Scientist: The target is a response regulatory domain-containing protein from Alphaproteobacteria. The site spans a helix, neighbouring strands and loops, and the binder is a nanobody, numbered sequentially rather than by an antibody scheme.

Target sequence: MSPDPVERAPTDRRHKIIMAVDDQAETLLLIQSFVESAGYAFIGARRGREAVTLTDRMVPRLILLDVQMPLIDGFETCRLLRTNPALKSVPIAFLTARKTAEDVTQGLSAGGNDFIVKPFDPDKLLERIDYWVNRRSR

Starting nanobody: QVQLVESGGGLVQAGDSLRLSCAASGRTSSIQIYGWFRQAPGKERERVASILADGSVTDYADSVKGRFTISRDNAKRTLYLQMNTLKPEDTAVYYCAAFSILEGDYWGQGTQVTVSS

This is the structural model for those sequences.
């Protein structure tokens, strides 16, 4: 009996930090639950300035970044994060209520890599997370 | 609140090893990240190493990778920094830190490490 192909090529999610930045605490708790249940480590931030500070302390493997936040928004936060050389290659995926052409243009200009529309399905969110976490296999 | 007390600093020669300890007391349940930082005279404080509070992930500054190891003993509530192959440029005051989104940052008083050539 052959091993299940999934067992033969498992992605090691341990020791990889998913960071989520969202001003809604309930959203952070949901994302935390999804990613920790899948085996990832998690750091949450409720504001863009907190995300900048936390990434100076610990470099995540992927950042999920809400667009609409008070004080500095997700696009401005992304620009600030990209000024940190340690984050140059870290994927940043925006969380957004809708995906307009203007938002895509702003997000790409700010240095973002992806857009995930809220509300999100847990399994589809994890698929997008796994994709970005494993993108640098070469 | 949280109190952090460093120990283990001293004067050593280049190539030596040294182990720093940081005892944490108080209510630590909200701490997300522990870290070691250092500050040489006239320079800004810089991150040396960090560890998630559950011990699952560590991260290091490039200048210390392969030489320094951060670890934590949950039973003793103690954070460690094992420093091997020390260099004169490692000379600094070393600070233990604990970070919480809810409560903010906690810092120890620092311990001096001096590495002579």
């Amino acid at each position: 009996m052959s091993p299940d192909p999934v067992e033969r090529a498992p992605t090691d999610r341990r020791h990889k930090i998913i960071m989520a930045v969202d001003d809604q605490a309930e959203t952070l708790l949901l994302i935390q639950s999804f990613v920790e249940s899948a085996g990832y480590a998690f750091i949450g931030a409720r504001r863009g300035r907190e995300a900048v500070t936390l990434t100076d302390r610990m470099v995540p493997r992927l950042i999920l970044l809400d667009v609409q936040m008070p004080l500095i928004d997700g696009f401005e936060t992304c620009r600030l994060l990209r000024t940190n050389p340690a984050l140059k290659s870290v994927p940043i995926a925006f969380l957004t209520a809708r995906k307009t052409a203007e938002d895509v243009t702003q997000g790409l200009s700010a240095g973002g890599n992806d857009f995930i529309v809220k509300p999100f399905d847990p399994d589809k969110l994890l698929e997008r997370i796994d994709y970005w976490v494993n993108r640098r296999s070469r | 609140q949280v109190q952090l007390v460093e120990s283990g600093g001293g004067l050593v020669q280049a190539g030596d090893s040294l182990r720093l300890s940081c005892a944490a007391s108080g209510r630590t349940s909200s701490i997300q990240i522990y870290g070691w930082f250092r500050q040489a005279p006239g320079k800004e404080r810089e991150r040396v190493a960090s560890i998630l509070a559950d011990g699952s992930v560590t991260d290091y500054a490039d200048s210390v990778k392969g030489r320094f190891t951060i670890s934590r003993d949950n039973a003793k509530r103690t954070l460690y920094l094992q420093m091997n192959t020390l260099k004169p440029e490692d000379t600094a005051v070393y600070y233990c830190a604990a970070f919480s989104i809810l409560e903010g940052d906690y810092w120890g008083q620092g311990t001096q490490v001096t590495v002579s050539s």

How do they meet?

Colleague: Every structure and outcome here is a prediction, with no measured affinity behind it. The binder's Ile33 in CDR1 and Leu52 and Val57 in CDR2 cover a hydrophobic target patch of Ile17, Ile43 and Met58. Binder Ser50 and Asp59 hydrogen-bond to the target backbone. In CDR3, Phe99 and Asp105 meet target Arg57, while Ile101 rests against target Glu50 and Leu54.

Scientist: What does Asp54→Gly/Leu102→Ala do to the binder?

Colleague: It scores above the start and becomes the baseline. Neither position, in CDR2 and CDR3 respectively, holds a lasting target contact before or after, and binder Val57 loses its packing against target Met58. The contacts don't explain the gain.

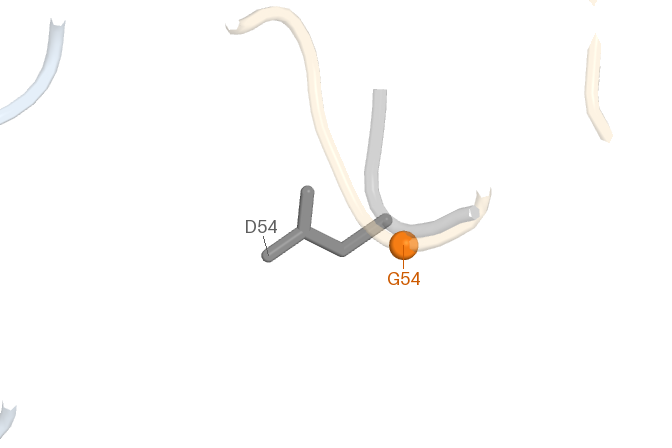
Asp54→Gly, with the old side chain gray and the new residue orange; target residues, blue in close-ups, are too distant to appear here. Only one of the repeated predictions is pictured each time, with dashes for its possible hydrogen bonds; some don't hold up in repeat predictions, and the text doesn't count them.

Scientist: And Asp105→Ser on that baseline?

Colleague: The modelled interaction gets much weaker. Aspartate forms a salt bridge with target Arg57, whereas the serine variant has no reliable placement. Serine is shorter and neutral, which suggests the charge pair anchors CDR3.

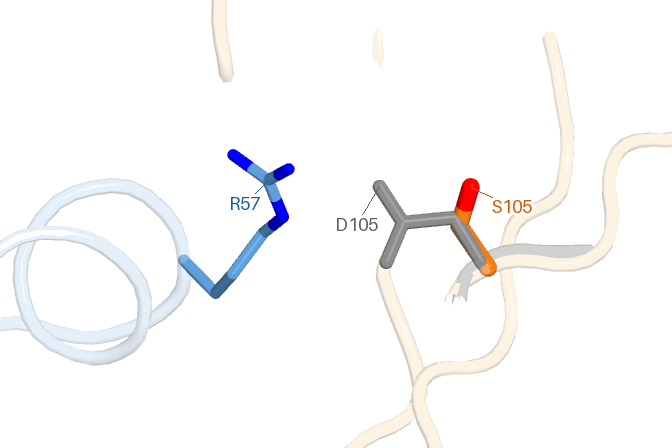
Asp105→Ser overlaid on the earlier pose, with target Arg57.

Scientist: What about Leu52→Phe/Asp105→Ser?

Colleague: That variant scores far below the baseline. Binder Leu52 normally nestles against target Ile17, Ile43 and Met58, but now no convincing complex emerges. Losing the salt bridge could account for that, so this says little about phenylalanine.

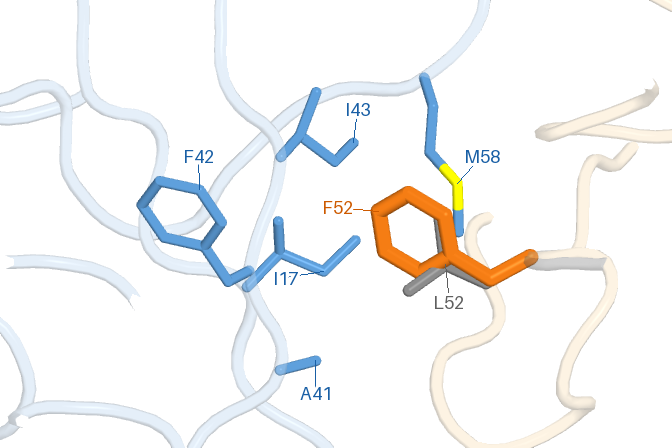
Leu52→Phe overlaid on the earlier pose, near target Ile17, Ile43 and Met58.

Scientist: How does Ser50→Met/Phe99→Asp fare?

Colleague: It is expected to reduce affinity sharply. In the baseline, binder Ser50 bonds to the backbone of target Arg57 and touches target Met58, while binder Phe99 lies against that arginine. The variant's placement is uncertain. Removing either the hydroxyl or the aromatic surface could be responsible.

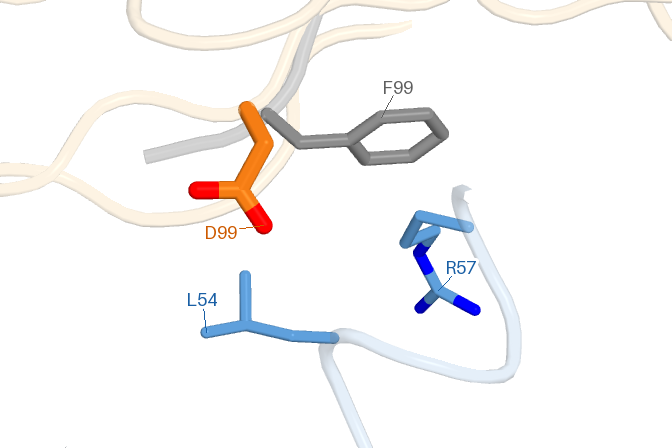
Phe99→Asp overlaid on the earlier pose, with target Leu54 and Arg57.

Scientist: And Leu52→Phe alone?

Colleague: It scores far below the baseline, with no dependable binding arrangement. Phenylalanine is hydrophobic too, so shape is the likely issue: a rigid ring may not fit where leucine meets target Ile17, Ile43 and Met58.

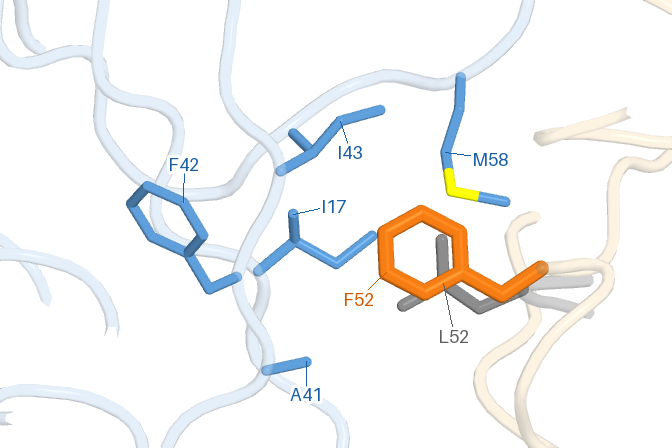
Leu52→Phe near target Ile17, Ile43 and Met58.

Scientist: What happens with Thr58→Ile/Asp105→Trp?

Colleague: The modelled interaction becomes far weaker. Binder Thr58 in CDR2 only grazes target Met58 beforehand, and the variant cannot be placed reliably. Tryptophan cannot form the salt bridge to target Arg57, a plausible cause, though isoleucine's share is unknown.

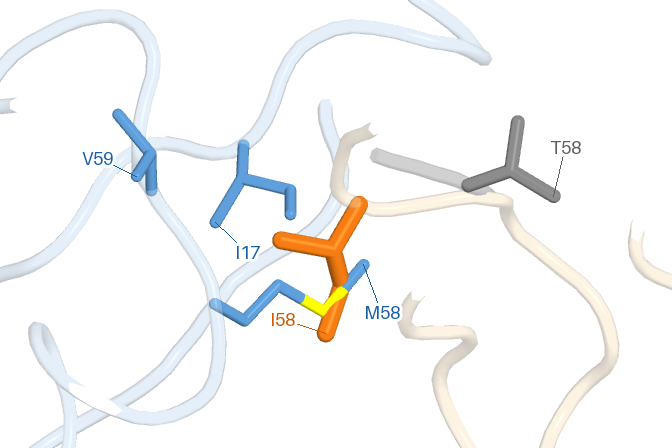
Thr58→Ile overlaid on the earlier pose, with target Ile17, Met58 and Val59.

Scientist: What about Ala102→Gly/Gly104→Pro?

Colleague: This variant scores far above the baseline and replaces it. Where alanine had no lasting contact, binder Gly102 makes a backbone hydrogen bond to target Glu50. Position 104 stays without a steady partner. In CDR1, Gln32 and Ile33 gain packing against target Ile43, and Gln32 bonds to the backbone of target Gly44. Some CDR2 packing goes, including Leu52 against target Ile43. Glycine may allow CDR3 a new turn while proline stiffens it, but neither swap can be credited alone.

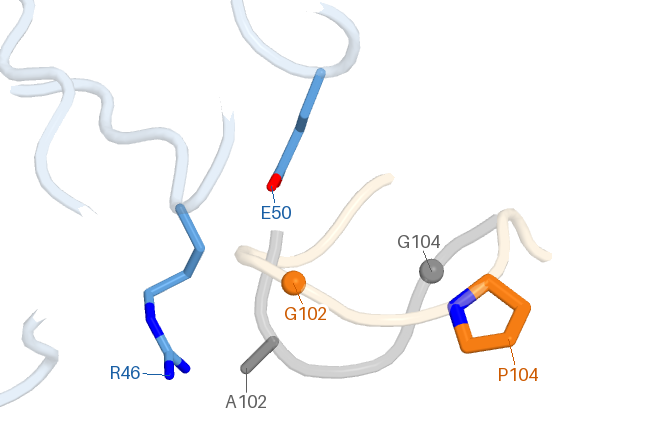
Ala102→Gly/Gly104→Pro with target Arg46 and Glu50, the old binder overlaid on the new pose.

Scientist: From there, what does Ser50→Lys/Asp105→Val do?

Colleague: It is expected to reduce affinity greatly, and no clear pose remains. Both original side chains make polar contacts with target Arg57. Valine removes the negative charge, and lysine puts a positive one nearby, possibly repelling the arginine.

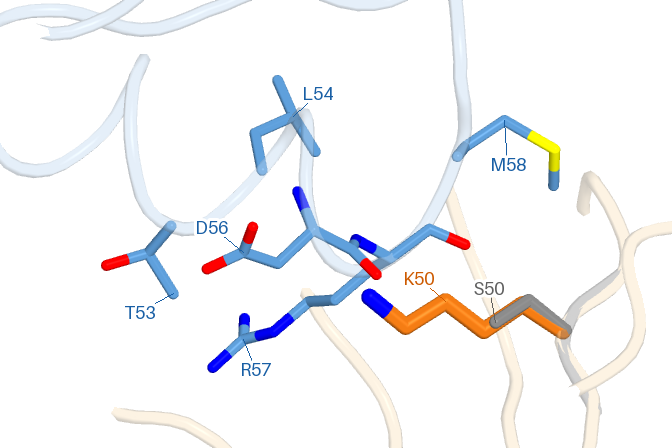
Ser50→Lys overlaid on the earlier pose, near target Asp56, Arg57 and Met58.

Scientist: And Ser50→Trp/Phe99→Trp?

Colleague: The pair scores far below the baseline. The hydrogen bond and packing at target Arg57 give way to an uncertain placement. Binder position 99 stays aromatic, but extra bulk at either position may crowd the interface.

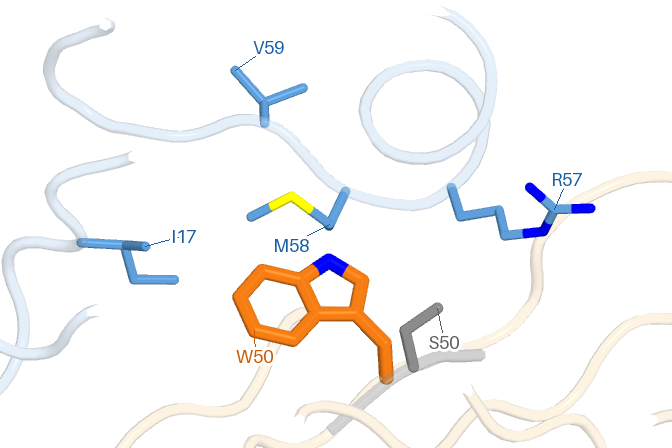
Ser50→Trp with target Ile17, Arg57, Met58 and Val59.

Scientist: How about Ser50→Asp/Phe99→Val?

Colleague: Here the modelled interaction gets much weaker, without a trustworthy pose. Aspartate cannot donate a hydrogen bond as serine can, and valine offers target Arg57 less surface than phenylalanine. Adding negative charge near the arginine apparently does not compensate.

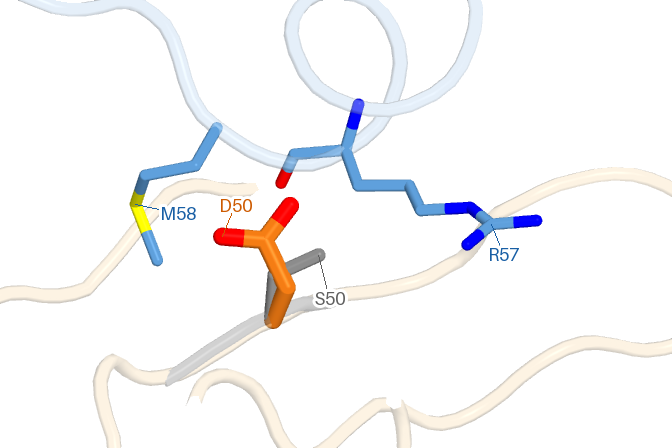
Ser50→Asp overlaid on the earlier pose, with target Arg57 and Met58.

Scientist: What does Val57→Gly do in CDR2?

Colleague: It is expected to enhance affinity, and becomes the baseline. Valine packs against target His15 and Ile17, while glycine only brushes those and target Arg14 and Ala41. However, the binder shifts. Its Thr58 gains a backbone-to-backbone hydrogen bond with target His15, its Leu52 regains target Ile43, and its framework Arg47 trades a bond to target Asp56 for packing against target Val59. Binder Gln32 loses its contacts with target Ile43 and Gly44. Removing the side chain probably lets the backbones approach more closely.

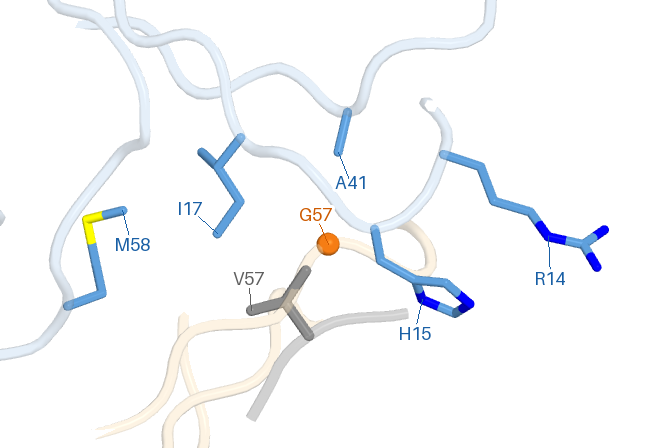
Val57→Gly near target Arg14, His15, Ile17 and Ala41.

Scientist: And Ile33→Arg/Asp59→Met?

Colleague: That scores far below the new baseline, with no settled placement. Binder Ile33 ordinarily covers target Ile43 and Met58, and binder Asp59 touches target Val59 and bonds to its backbone. Burying a charge or losing that bond could each be costly.

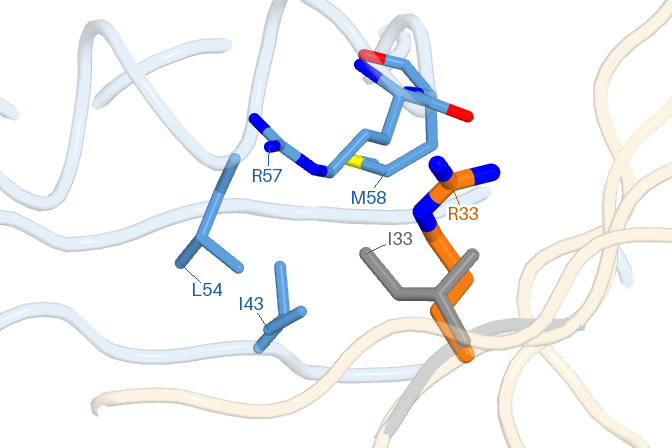
Ile33→Arg overlaid on the earlier pose, with target Ile43, Leu54, Arg57 and Met58.

Scientist: What about Ile33→Asp alone?

Colleague: The modelled interaction gets far weaker, and the pose becomes unreliable. A short, charged side chain is presumably a poor substitute for isoleucine against the nonpolar target Ile43 and Met58.

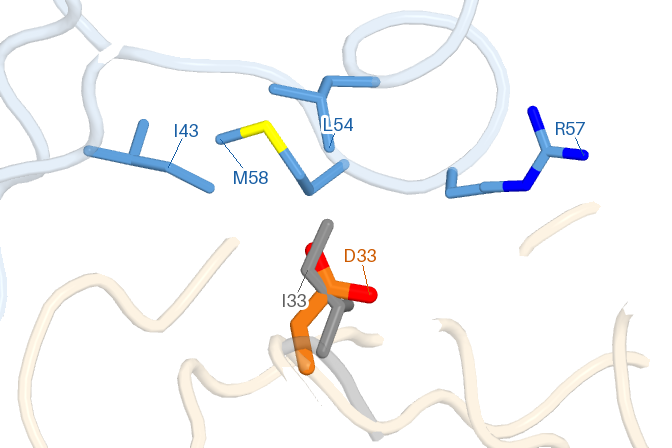
Ile33→Asp overlaid on the earlier pose, with target Ile43, Leu54, Arg57 and Met58.

Scientist: How does Ser56→Glu/Asp59→Phe fare?

Colleague: It scores far below the baseline. In CDR2, Glu56 keeps serine's backbone hydrogen bond to target His15 and adds a salt bridge with target Arg14. Binder Phe59 still touches target Val59 but loses the hydrogen bond, and binder Arg47 switches from target Val59 back to target Asp56. The lost bond may outweigh the new charge pair, though the swaps aren't separated.

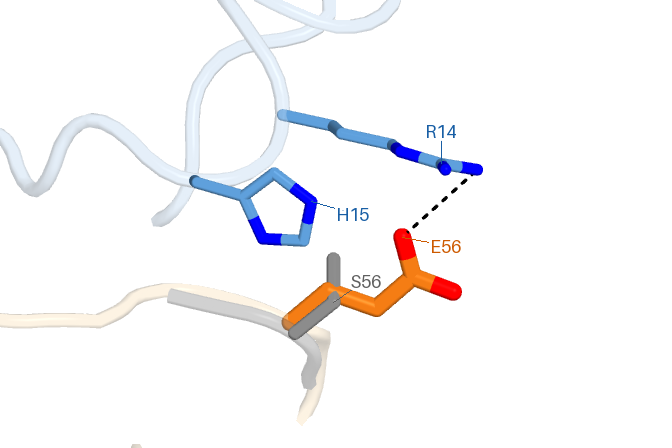
Ser56→Glu with target Arg14 and His15.

Scientist: And Ser50→Phe/Asp105→Lys?

Colleague: These swaps are expected to reduce affinity steeply, leaving no credible pose. Phenylalanine lacks the hydroxyl that bonds to the backbone of target Arg57, and lysine turns that arginine's salt-bridge partner into a like charge, probably repelling it.

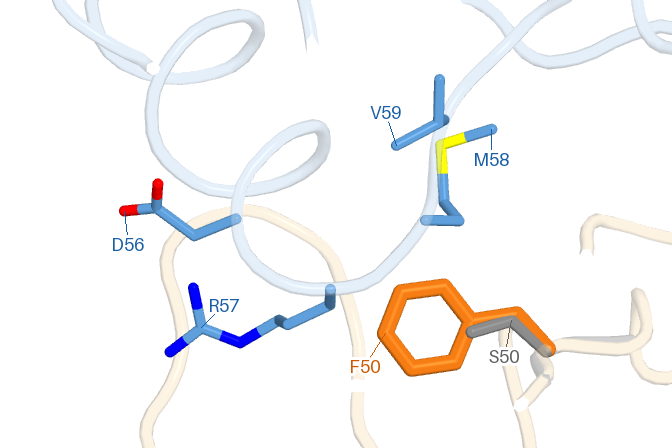
Ser50→Phe overlaid on the earlier pose, with target Asp56, Arg57, Met58 and Val59.

Scientist: What happens with Leu52→Lys/Gly57→Ser?

Colleague: The variant scores far below the baseline and cannot be positioned with confidence. Lysine brings charge to where leucine meets target Ile17 and Ile43, while serine adds a side chain where glycine skims target His15. Either could disrupt the fit.

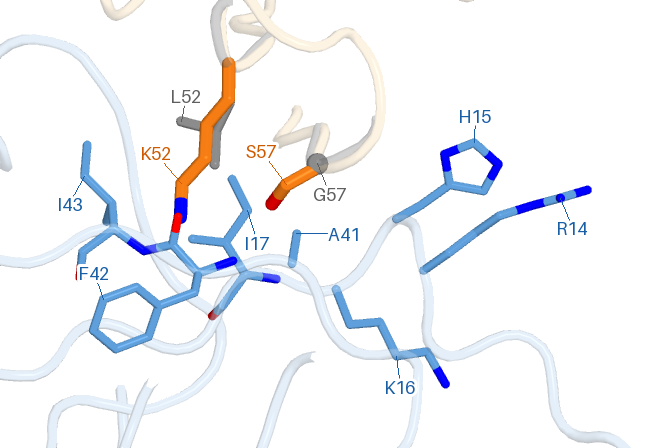
Leu52→Lys/Gly57→Ser overlaid on the earlier pose, near target His15, Ile17, Ala41 and Ile43.

Scientist: And Gly57→Arg?

Colleague: The modelled interaction becomes much weaker. Glycine's light contact around target His15 and Ile17 gives way to an unresolved placement. As with valine, the result suggests that bulk here obstructs a close approach, and charge may add to the cost.

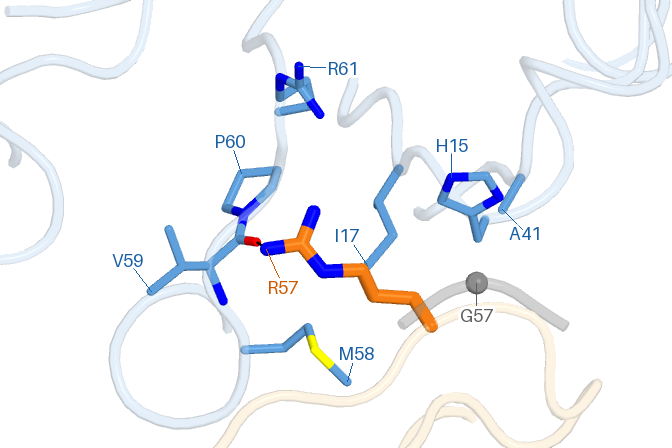
Binder Gly57→Arg near target His15, Ile17, Ala41 and Met58.

Scientist: Which design is best overall?

Colleague: The one carrying Asp54→Gly/Val57→Gly/Leu102→Gly/Gly104→Pro. It scores far above the start, with a confidently predicted interface.

Its sequence: QVQLVESGGGLVQAGDSLRLSCAASGRTSSIQIYGWFRQAPGKERERVASILAGGSGTDYADSVKGRFTISRDNAKRTLYLQMNTLKPEDTAVYYCAAFSIGEPDYWGQGTQVTVSS

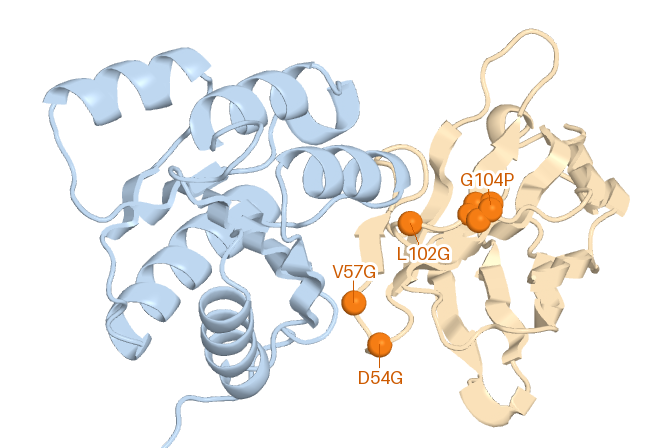
The final complex, with the target pale blue, the binder pale orange and side chains that differ from the start as orange spheres.

Scientist: So what does this target want from a binder?

Colleague: The predictions favor branched hydrophobic side chains, binder Ile33 and Leu52, over target Ile17, Ile43 and Met58, and acidic Asp105 opposite target Arg57. Single swaps support each choice. They also favor keeping the binder's small, polar Ser50, aromatic Phe99 and hydrogen-bonding Asp59, though that evidence comes only from paired swaps. Binder Ile101 packs against the target helix but is never varied.

Backbone fit appears to matter too: glycine at binder position 57, with its neighbours bonding to target His15, and Gly102 together with Pro104 in CDR3. On the binder, the predictions argue against charge at 33, phenylalanine at 52, bulk at 57 and losing the acid at 105.